# Side-chain substitutions in a minibinder against YigI

The site considered here on YigI, a medium/long-chain acyl-CoA thioesterase from Clostridia, consists largely of β-strands that mix hydrophobic and aromatic side chains with charged ones. A binder must cover the nonpolar surface while leaving the polar groups paired or solvated. All structures and binding outcomes below come from computation, and none has been measured.

Target sequence: MESQAANYKEKVLQSFNKRGLIHTLGIEIVDFGPGWFHTKMVPHPKILQQHNYVHAGALATMADHTSGFASYSLMAEKEEVLTIEFKINLLRPAKGELIICRAKVLKPGRRIYVSESEVFSVNEGIEKLVAKATVTLAVVEMD

Starting 70-residue minibinder: MLIDVAKGILIIYLEPGGKPYYPKFKSEEDMEKLLKEYGLPKGPSVKADNEENKEKIEKFVKKVIELQKQ

Predicted structure:
Amino acid sequence: MESQAANYKEKVLQSFNKRGLIHTLGIEIVDFGPGWFHTKMVPHPKILQQHNYVHAGALATMADHTSGFASYSLMAEKEEVLTIEFKINLLRPAKGELIICRAKVLKPGRRIYVSESEVFSVNEGIEKLVAKATVTLAVVEMD
Amino acid sequence: MLIDVAKGILIIYLEPGGKPYYPKFKSEEDMEKLLKEYGLPKGPSVKADNEENKEKIEKFVKKVIELQKQ
């Protein structure tokens, strides 16, 4: 896949919000390219549920955000991304030293993108798939 | 190639967009000592996007692979 923006790396880095919810959850970029995006999150007390698993809301936010940026990496310079809907399946309890999310664009489009993300827990070098999401994203223009 | 460290875990990406590898060490201290020996930080991540970083990462990854066989 190729980006519609020659400077897509700068566009993505400027837009990746380190304030607000993403910063609070501790979601960080690992790496990305045209149509794919990887993030990480280190579990911490504020994102745990009552049984010390990572809260489903934190996993959902990670999956949505990572998928959105996979799509955003392909968009034109003045285009922005907004989530229309997504479905997430929570497949296993998310307990681990590290959480990894890998997202890719399934279908680019002029107005609508479909992306997929997989969320993994990592323990002792072993990844386990804990969640999988399909995300529908709209292209919007900002001037 | 990209090298990252998170929560004392070494993460190695051999290919862009690929599945990472998580080499085991006997201790976090052993991992940190090896990173320092090859001029690599404990964070943030380092990508093989220039000749200096490429050389450091390739030598480091080769050494890590060698150690995993022992």
């Amino acid at each position: 896949m190729e980006s519609q923006a020659a400077n897509y790396k700068e566009k993505v880095l400027q837009s990746f919000n380190k304030r607000g919810l993403i910063h609070t959850l501790g979601i960080e970029i690992v790496d990305f390219g045209p149509g794919w995006f990887h993030t990480k999150m280190v579990p911490h007390p504020k994102i745990l549920q009552q049984h010390n698993y990572v809260h489903a809301g934190a996993l959902a936010t990670m999956a949505d955000h990572t998928s959105g940026f996979a799509s955003y990496s392909l968009m034109a310079e003045k285009e922005e991304v907004l989530t229309i809907e997504f479905k997430i399946n929570l497949l296993r309890p998310a307990k681990g030293e590290l959480i990894i999310c890998r997202a890719k664009v399934l279908k680019p489009g002029r107005r609508i993108y479909v992306s997929e993300s997989e969320v993994f827990s990592v323990n002792e070098g072993i990844e386990k798939l804990v969640a999988k999401a399909t995300v529908t994203l709209a292209v919007v223009e900002m001037d | 190639m990209l090298i990252d460290v998170a929560k004392g875990i070494l993460i190695i990406y051999l290919e862009p967009g690929g599945k990472p590898y998580y080499p085991k060490f006997k201790s976090e201290e052993d991992m940190e000592k090896l990173l320092k020996e090859y001029g690599l930080p404990k964070g943030p991540s380092v990508k093989a996007d220039n000749e200096e970083n490429k050389e450091k990462i390739e030598k480091f990854v080769k050494k890590v692979i060698e150690l995993q066989k022992q």

Each round alters the baseline, meaning the best design so far, and is compared with it. Substituted residues always belong to the binder, and their contact partners to the target.

## The two binder strands and adjoining loops

Round 1 tests Ala6Gly + Lys7Tyr. Ala6, in the first strand, rests on target Leu98, and the loop residue Lys7 lies against target Val42. Predicted affinity falls, so the starting design remains the baseline. Tyr7 still meets Val42, but Gly6 leaves Leu98 and only grazes target Lys40. Lost packing and a more flexible strand may outweigh the contacts gained by binder Ile11 and Tyr13.

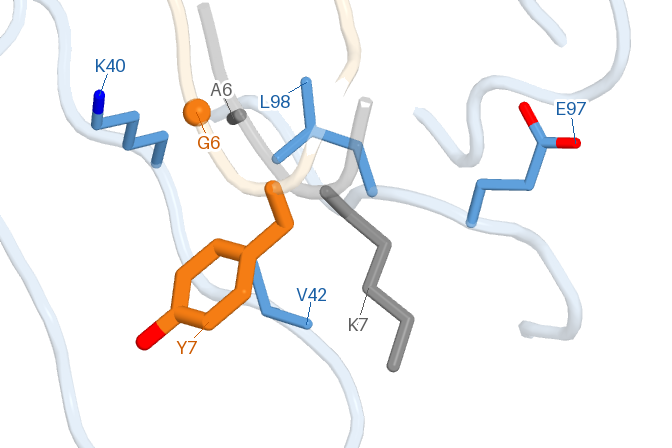
Ala6Gly + Lys7Tyr, with old side chains gray, new ones orange, and target Lys40, Val42, Glu97 and Leu98 blue. Here and below, any dashes link polar atoms that lie close in one sampled model; the description keeps to bonds found in a majority of the models.

Round 2 introduces Tyr13His + Pro20His. Tyr13, in the second strand, contacts target Val30, while the loop residue Pro20 skims Arg102 and Glu127. The pair is predicted to be strongly advantageous and enters the baseline. His13 hydrogen-bonds to target Asp31 and lies against Trp36 and His38. His20 fits against target Val30, His38, Ile100 and Arg102, with a hydrogen bond to His38. Imidazole rings can both pack and hydrogen-bond, which plausibly suits this mixed surface, although the two contributions cannot be separated.

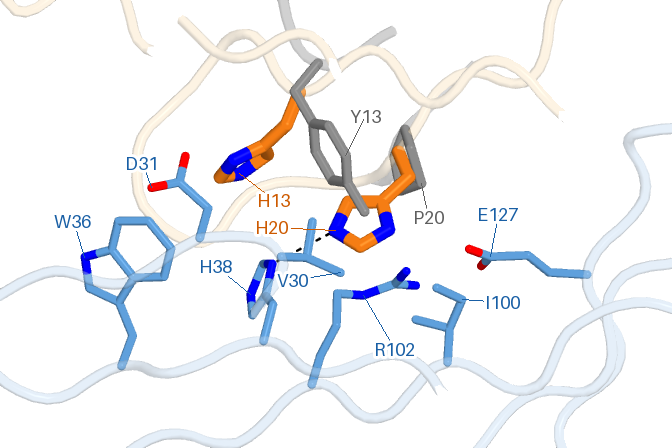
Tyr13His + Pro20His with target Val30, Asp31, Trp36, His38, Ile100 and Arg102.

Round 3 makes Leu2Ala + Lys47Tyr. Leu2, in the first strand, touches target Val30 and Asp31, and the loop residue Lys47 forms a salt bridge with Asp31. Predicted affinity rises, and both substitutions are carried forward. Ala2 gains a backbone hydrogen bond to Asp31, while Tyr47 covers Ile29 and Asp31. Hydrogen bonds also appear between the binder Val5 backbone and target Lys40, and between binder Ser45 and the target Val30 backbone. Together, the substitutions may let the chains settle closer, offsetting the lost salt bridge.

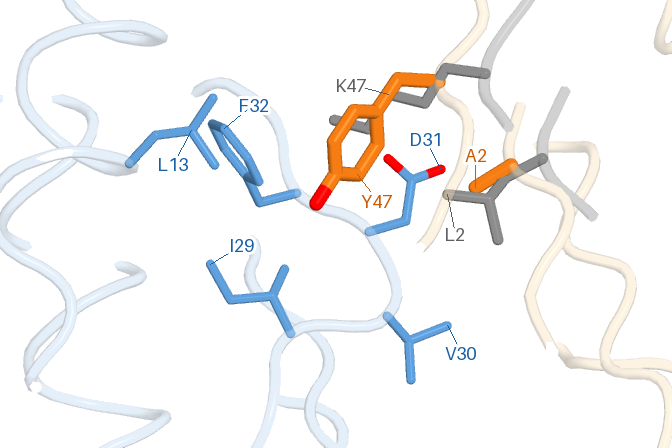
Leu2Ala + Lys47Tyr with target Ile29, Val30, Asp31 and Phe32.

Round 4 examines Lys19Asp + Tyr47Asp. Lys19, in a loop, has marginal contact with target Arg102, and Tyr47 lies over Ile29 and Asp31. The result is computed to be highly unfavorable. Asp19 forms a salt bridge with Arg102, but Asp47 has no lasting contact and binder Ser45 loses its hydrogen bond. Replacing a ring with a carboxylate near acidic target Asp31 probably costs more than the bridge returns.

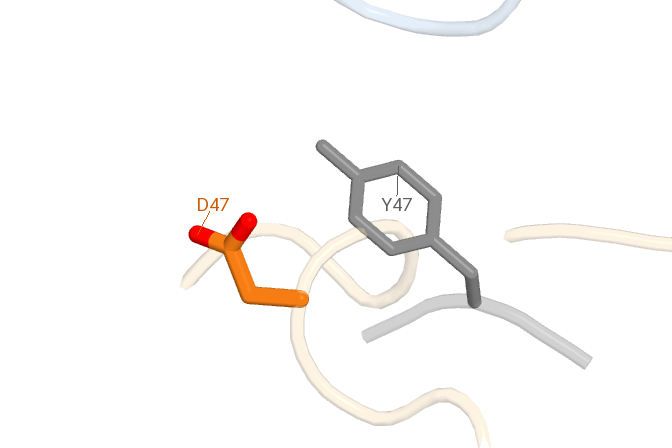
Tyr47Asp, with the old binder overlaid on the new pose.

## The N-terminal segment and loop contacts

Round 5 applies Ala2Ile + Ala6Val. Ala2 bonds through its backbone to target Asp31, and Ala6 sits against Lys40 and Leu98. Predicted affinity decreases sharply. Ile2 merely brushes Val30, Val6 disengages, and the backbone hydrogen bonds at binder positions 2 and 5 disappear. Although β-branched residues generally favor strands, their bulk may hold this one away from the target.

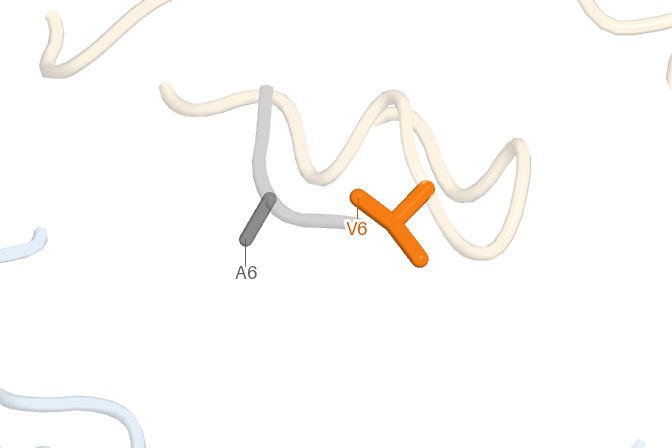
Ala6Val, with the old binder superimposed on the new pose.

Round 6 pairs Val5Ala + Lys19Ala. Val5 makes a backbone hydrogen bond to target Lys40, and Lys19 grazes Arg102. This is predicted to be very harmful. Neither alanine holds a contact, and binder Lys24 stops packing against target Glu124. Valine's preference for strand geometry may help position the backbone for its bond.

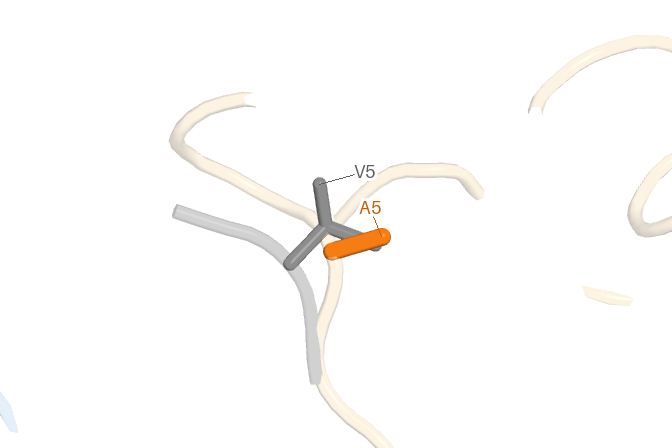
Close-up of Val5Ala.

Round 7 tests Met1Leu + Gly17Asn at two lightly engaged loop positions, Met1 near target Asp31 and Gly17 near Trp36 and His38. The pair is computed to be unfavorable. Leu1 nevertheless adds a backbone hydrogen bond to Asp31, and Asn17 meets Trp36 and hydrogen-bonds to His38. The contacts do not explain the decline.

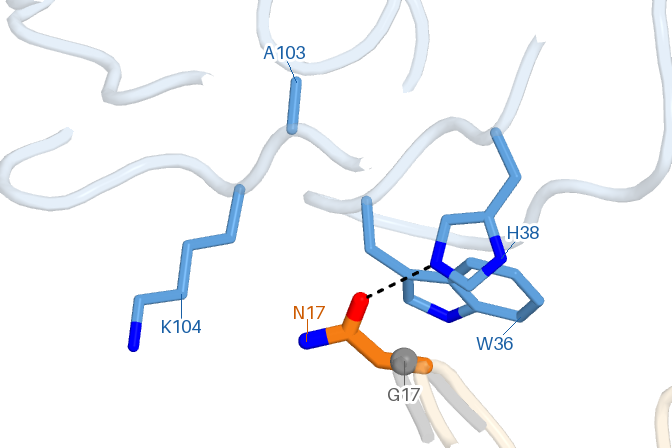
Gly17Asn with target Trp36, His38, Ala103 and Lys104.

Round 8 combines Met1Phe + Tyr47Leu. Met1 skims target Asp31, whereas Tyr47 covers both Ile29 and Asp31. Predicted affinity falls steeply. Phe1 gains a backbone hydrogen bond to Asp31, and Leu47 keeps Asp31 but loses Ile29. Leucine may not span the surface that tyrosine does, though Phe1 could also contribute.

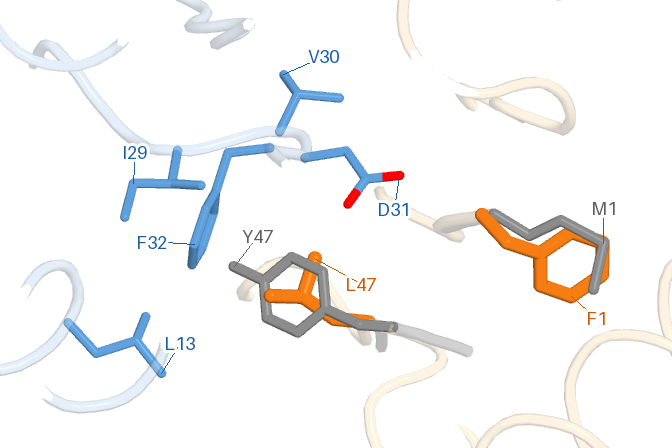
Met1Phe + Tyr47Leu with target Ile29, Val30, Asp31 and Phe32.

Round 9 introduces Met1Tyr + Gly17Met, replacing residues that only brush target Asp31 (Met1) and Trp36 and His38 (Gly17). The change is predicted to be severely damaging. Tyr1 stays marginal and Met17 reaches Trp36 and Lys104, but binder Val5 loses its bond to target Lys40. The added bulk may shift the first strand.

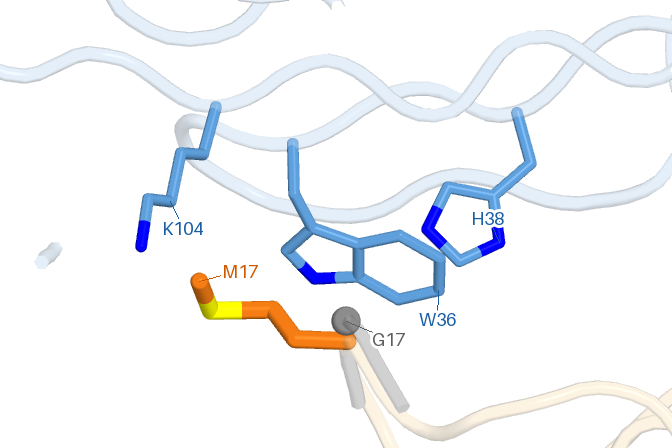
Gly17Met with target Trp36, His38 and Lys104.

Round 10 makes Ala2Tyr + Val5Ile, where the original backbones hydrogen-bond to target Asp31 and Lys40, respectively. A large decrease in predicted affinity follows. Ile5 preserves its bond, while Tyr2 lies against Val30 and Asp31 without one, much as Leu2 does in the starting design. A large side chain at position 2 probably obstructs the backbone's approach.

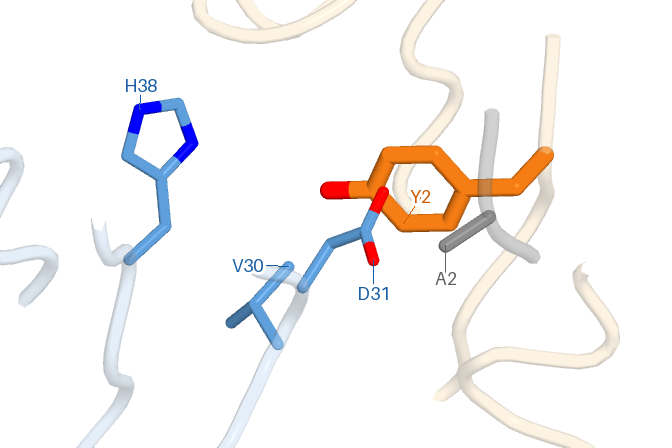
Ala2Tyr with target Val30, Asp31 and His38.

## The target surface around Val30, His38 and Leu98

Round 11 examines His20Ala + Ser45Tyr. His20 occupies the patch formed by target Val30, His38, Ile100 and Arg102, and the loop residue Ser45 bonds to the Val30 backbone. The combination is computed to be strongly unfavorable. No reliable bound arrangement emerges, so the new contacts are unknown. Loss of the imidazole and crowding at position 45 are both plausible causes.

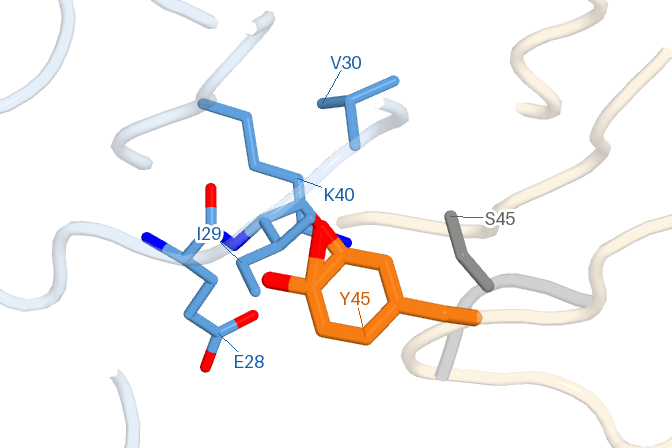
Ser45Tyr with target Glu28, Ile29, Val30 and Lys40.

Round 12 applies Ile9Thr + Ser45Asp. Ile9, in the second strand, rests on target Glu97 and Leu98, and Ser45 bonds to the Val30 backbone. Predicted affinity decreases greatly. Thr9 retains only glancing contact. Asp45 forms a salt bridge with target Lys40, which loses its contacts with binder Val5 and Ala6. The new charge may draw Lys40 away from the first strand, compounding the weaker hydrophobic packing.

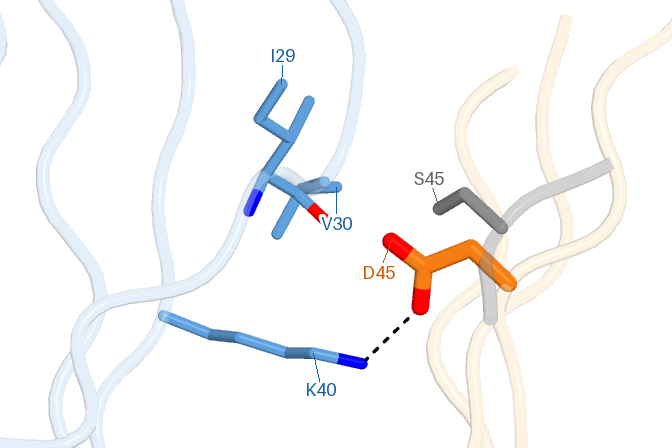
Ser45Asp with target Ile29, Val30 and Lys40.

Round 13 tests Ala2Phe + His13Tyr. Both original residues hydrogen-bond to target Asp31, and His13 also touches Trp36 and His38. The pair is predicted to be highly damaging. Phe2 loses the backbone bond, while Tyr13 still bonds to Asp31 but trades the two aromatic partners for Val30. Both replacements may be too large for the baseline fit.

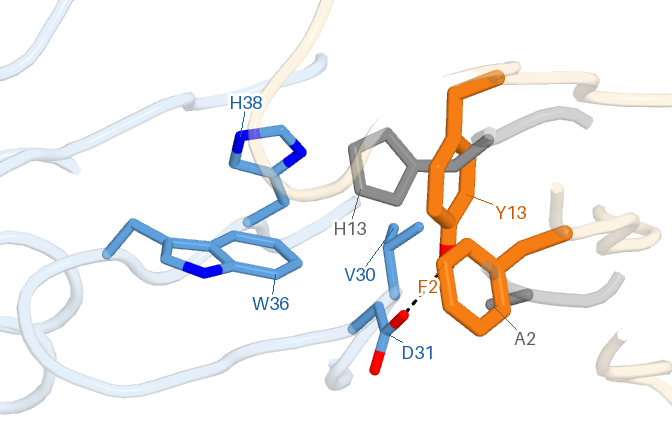
Ala2Phe + His13Tyr with target Val30, Asp31, Trp36 and His38.

Round 14 combines Ala2Phe + His20Ala, altering the residues that bond to target Asp31 and His38, respectively. Predicted affinity falls sharply. The binder cannot be placed with confidence, possibly because two anchoring points are disturbed at once.

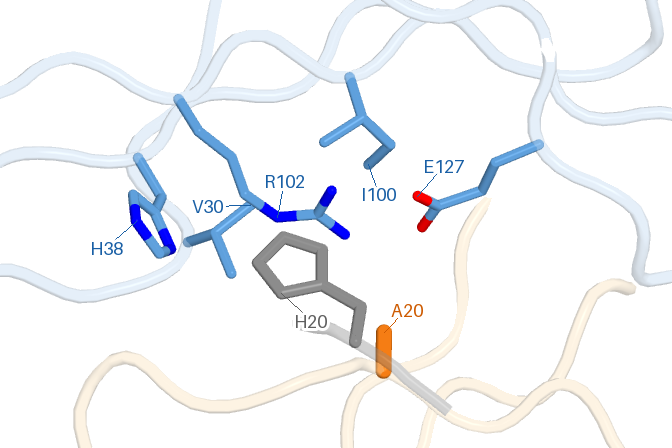
His20Ala with target Val30, His38, Ile100 and Arg102.

Round 15 introduces Ala6Gly + Asp49Ser. Ala6 contacts target Lys40 and Leu98, and the loop residue Asp49 just reaches Lys9 in a target helix. The outcome is computed to be very unfavorable. Neither new residue maintains a contact. As in round 1, glycine removes a methyl group that seems to fit well against Leu98.

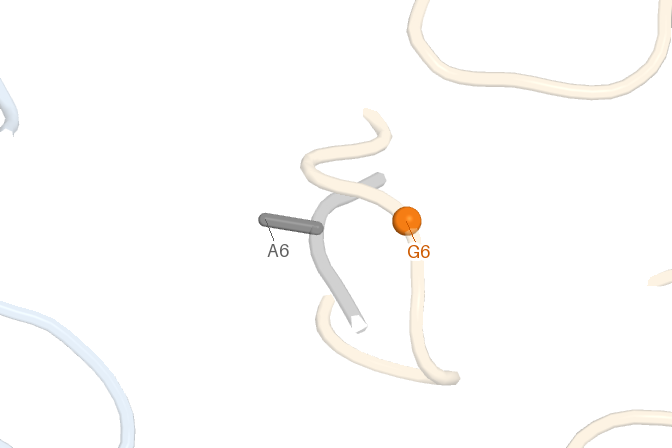
Ala6Gly, with the old binder overlaid on the new pose.

Round 16 makes Ala6Arg + Lys7Leu, where Ala6 meets target Lys40 and Leu98, and Lys7 meets Val42. These substitutions are predicted to be very harmful. The bound geometry is uncertain, but a long cationic side chain beside target Lys40 could cause both crowding and repulsion.

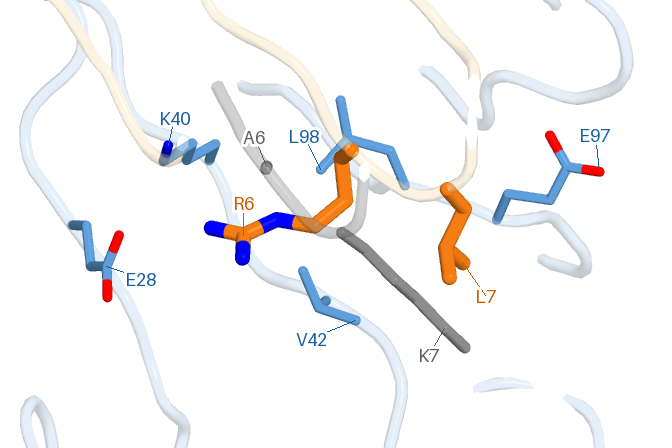
Ala6Arg + Lys7Leu with target Lys40, Val42, Glu97 and Leu98.

## The target surface around Asp31, Trp36 and Ile100

Round 17 examines Ala2Phe + His20Gly. Ala2 lies against target Asp31, and His20 spans Val30, His38, Ile100 and Arg102. Predicted affinity decreases steeply. No dependable pose is found, as in round 14, suggesting that extra loop flexibility cannot make up for a missing ring alongside a bulky residue 2.

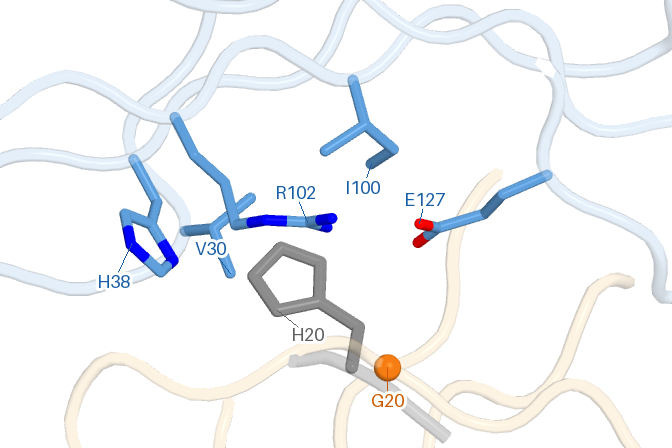
His20Gly with target Val30, His38, Ile100 and Arg102.

Round 18 applies Pro16Phe + His20Phe. The loop residue Pro16 rests on target Trp36, and His20 both contacts and hydrogen-bonds to His38. The pair is predicted to be severely damaging, and its placement is unreliable. Phenylalanine cannot reproduce histidine's hydrogen bond, and removing proline may loosen the loop, so either could be responsible.

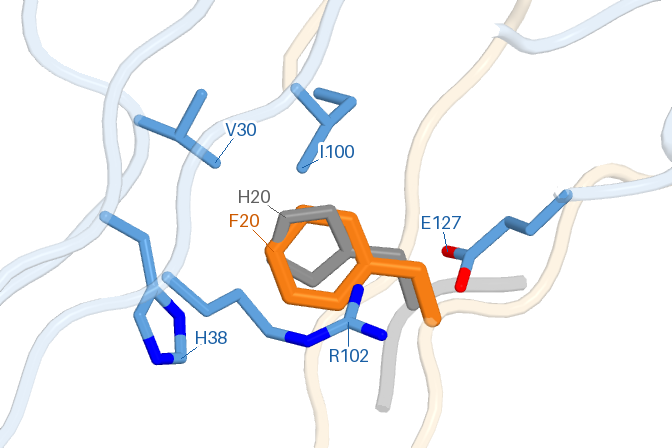
His20Phe with target Val30, His38, Ile100 and Arg102.

Round 19 tests Met1Phe + His13Phe. Met1 grazes target Asp31, while His13 bonds to it and touches Trp36 and His38. The change is computed to be strongly unfavorable. Phe1 has no stable partner, Phe13 contacts only Val30, and binder Ala2, Ile11 and Lys24 lose packing. Together with the tyrosine variants, this suggests that position 13 suits a compact polar ring.

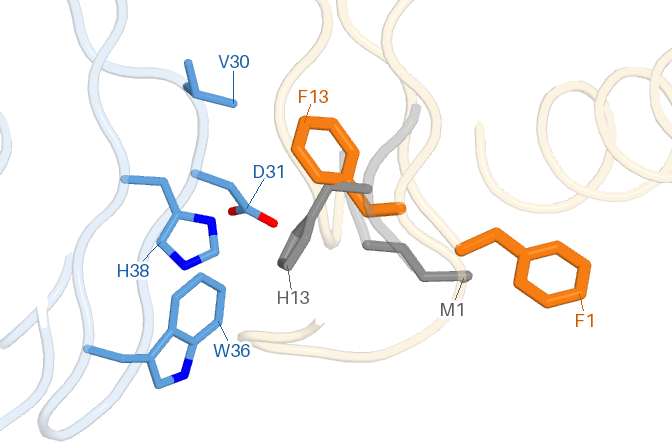
Met1Phe + His13Phe with target Val30, Asp31, Trp36 and His38.

## The whole interface

The best design is the baseline established in round 3, carrying Leu2Ala + Tyr13His + Pro20His + Lys47Tyr. Its predicted affinity is far above that of the starting design, and its interface is modelled with confidence.

Final sequence: MAIDVAKGILIIHLEPGGKHYYPKFKSEEDMEKLLKEYGLPKGPSVYADNEENKEKIEKFVKKVIELQKQ

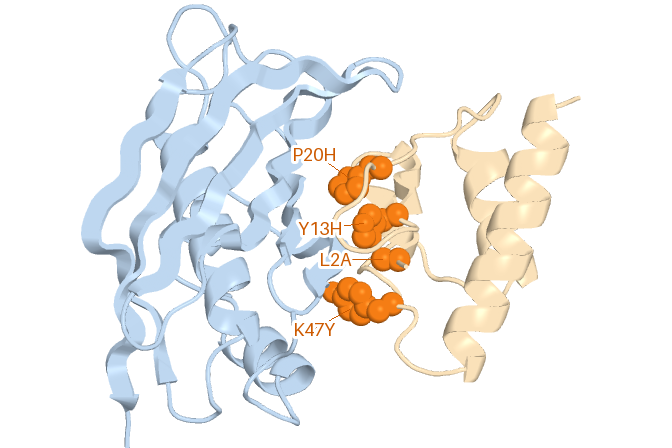
The final complex, with the target pale blue, the binder pale orange and the side chains that differ from the start as orange spheres.

Because every round changes two residues, preferences at single positions remain inferences. The predictions favor histidines at binder positions 13 and 20, combining packing with hydrogen bonds to target Asp31 and His38. They also favor a closely seated first strand, with alanine at positions 2 and 6 and a strand-forming valine at 5. Binder Ile9 supplies hydrophobic contact with target Leu98, the small polar Ser45 bonds to the target Val30 backbone, and the broad Tyr47 ring covers target Ile29 and Asp31. Binder Asp4, Tyr22 and Lys24, never varied, add polar contacts with target Lys40, Glu127 and Glu124, respectively.

The predictions disfavor bulk at positions 2 and 6, glycine at 6, aspartate at 45 or 47, and replacement of either histidine. New contacts at positions 1, 17 and 19 bring no net predicted gain in the pairs tested, so the favored binder keeps its backbone close to the target and its central polar rings in place.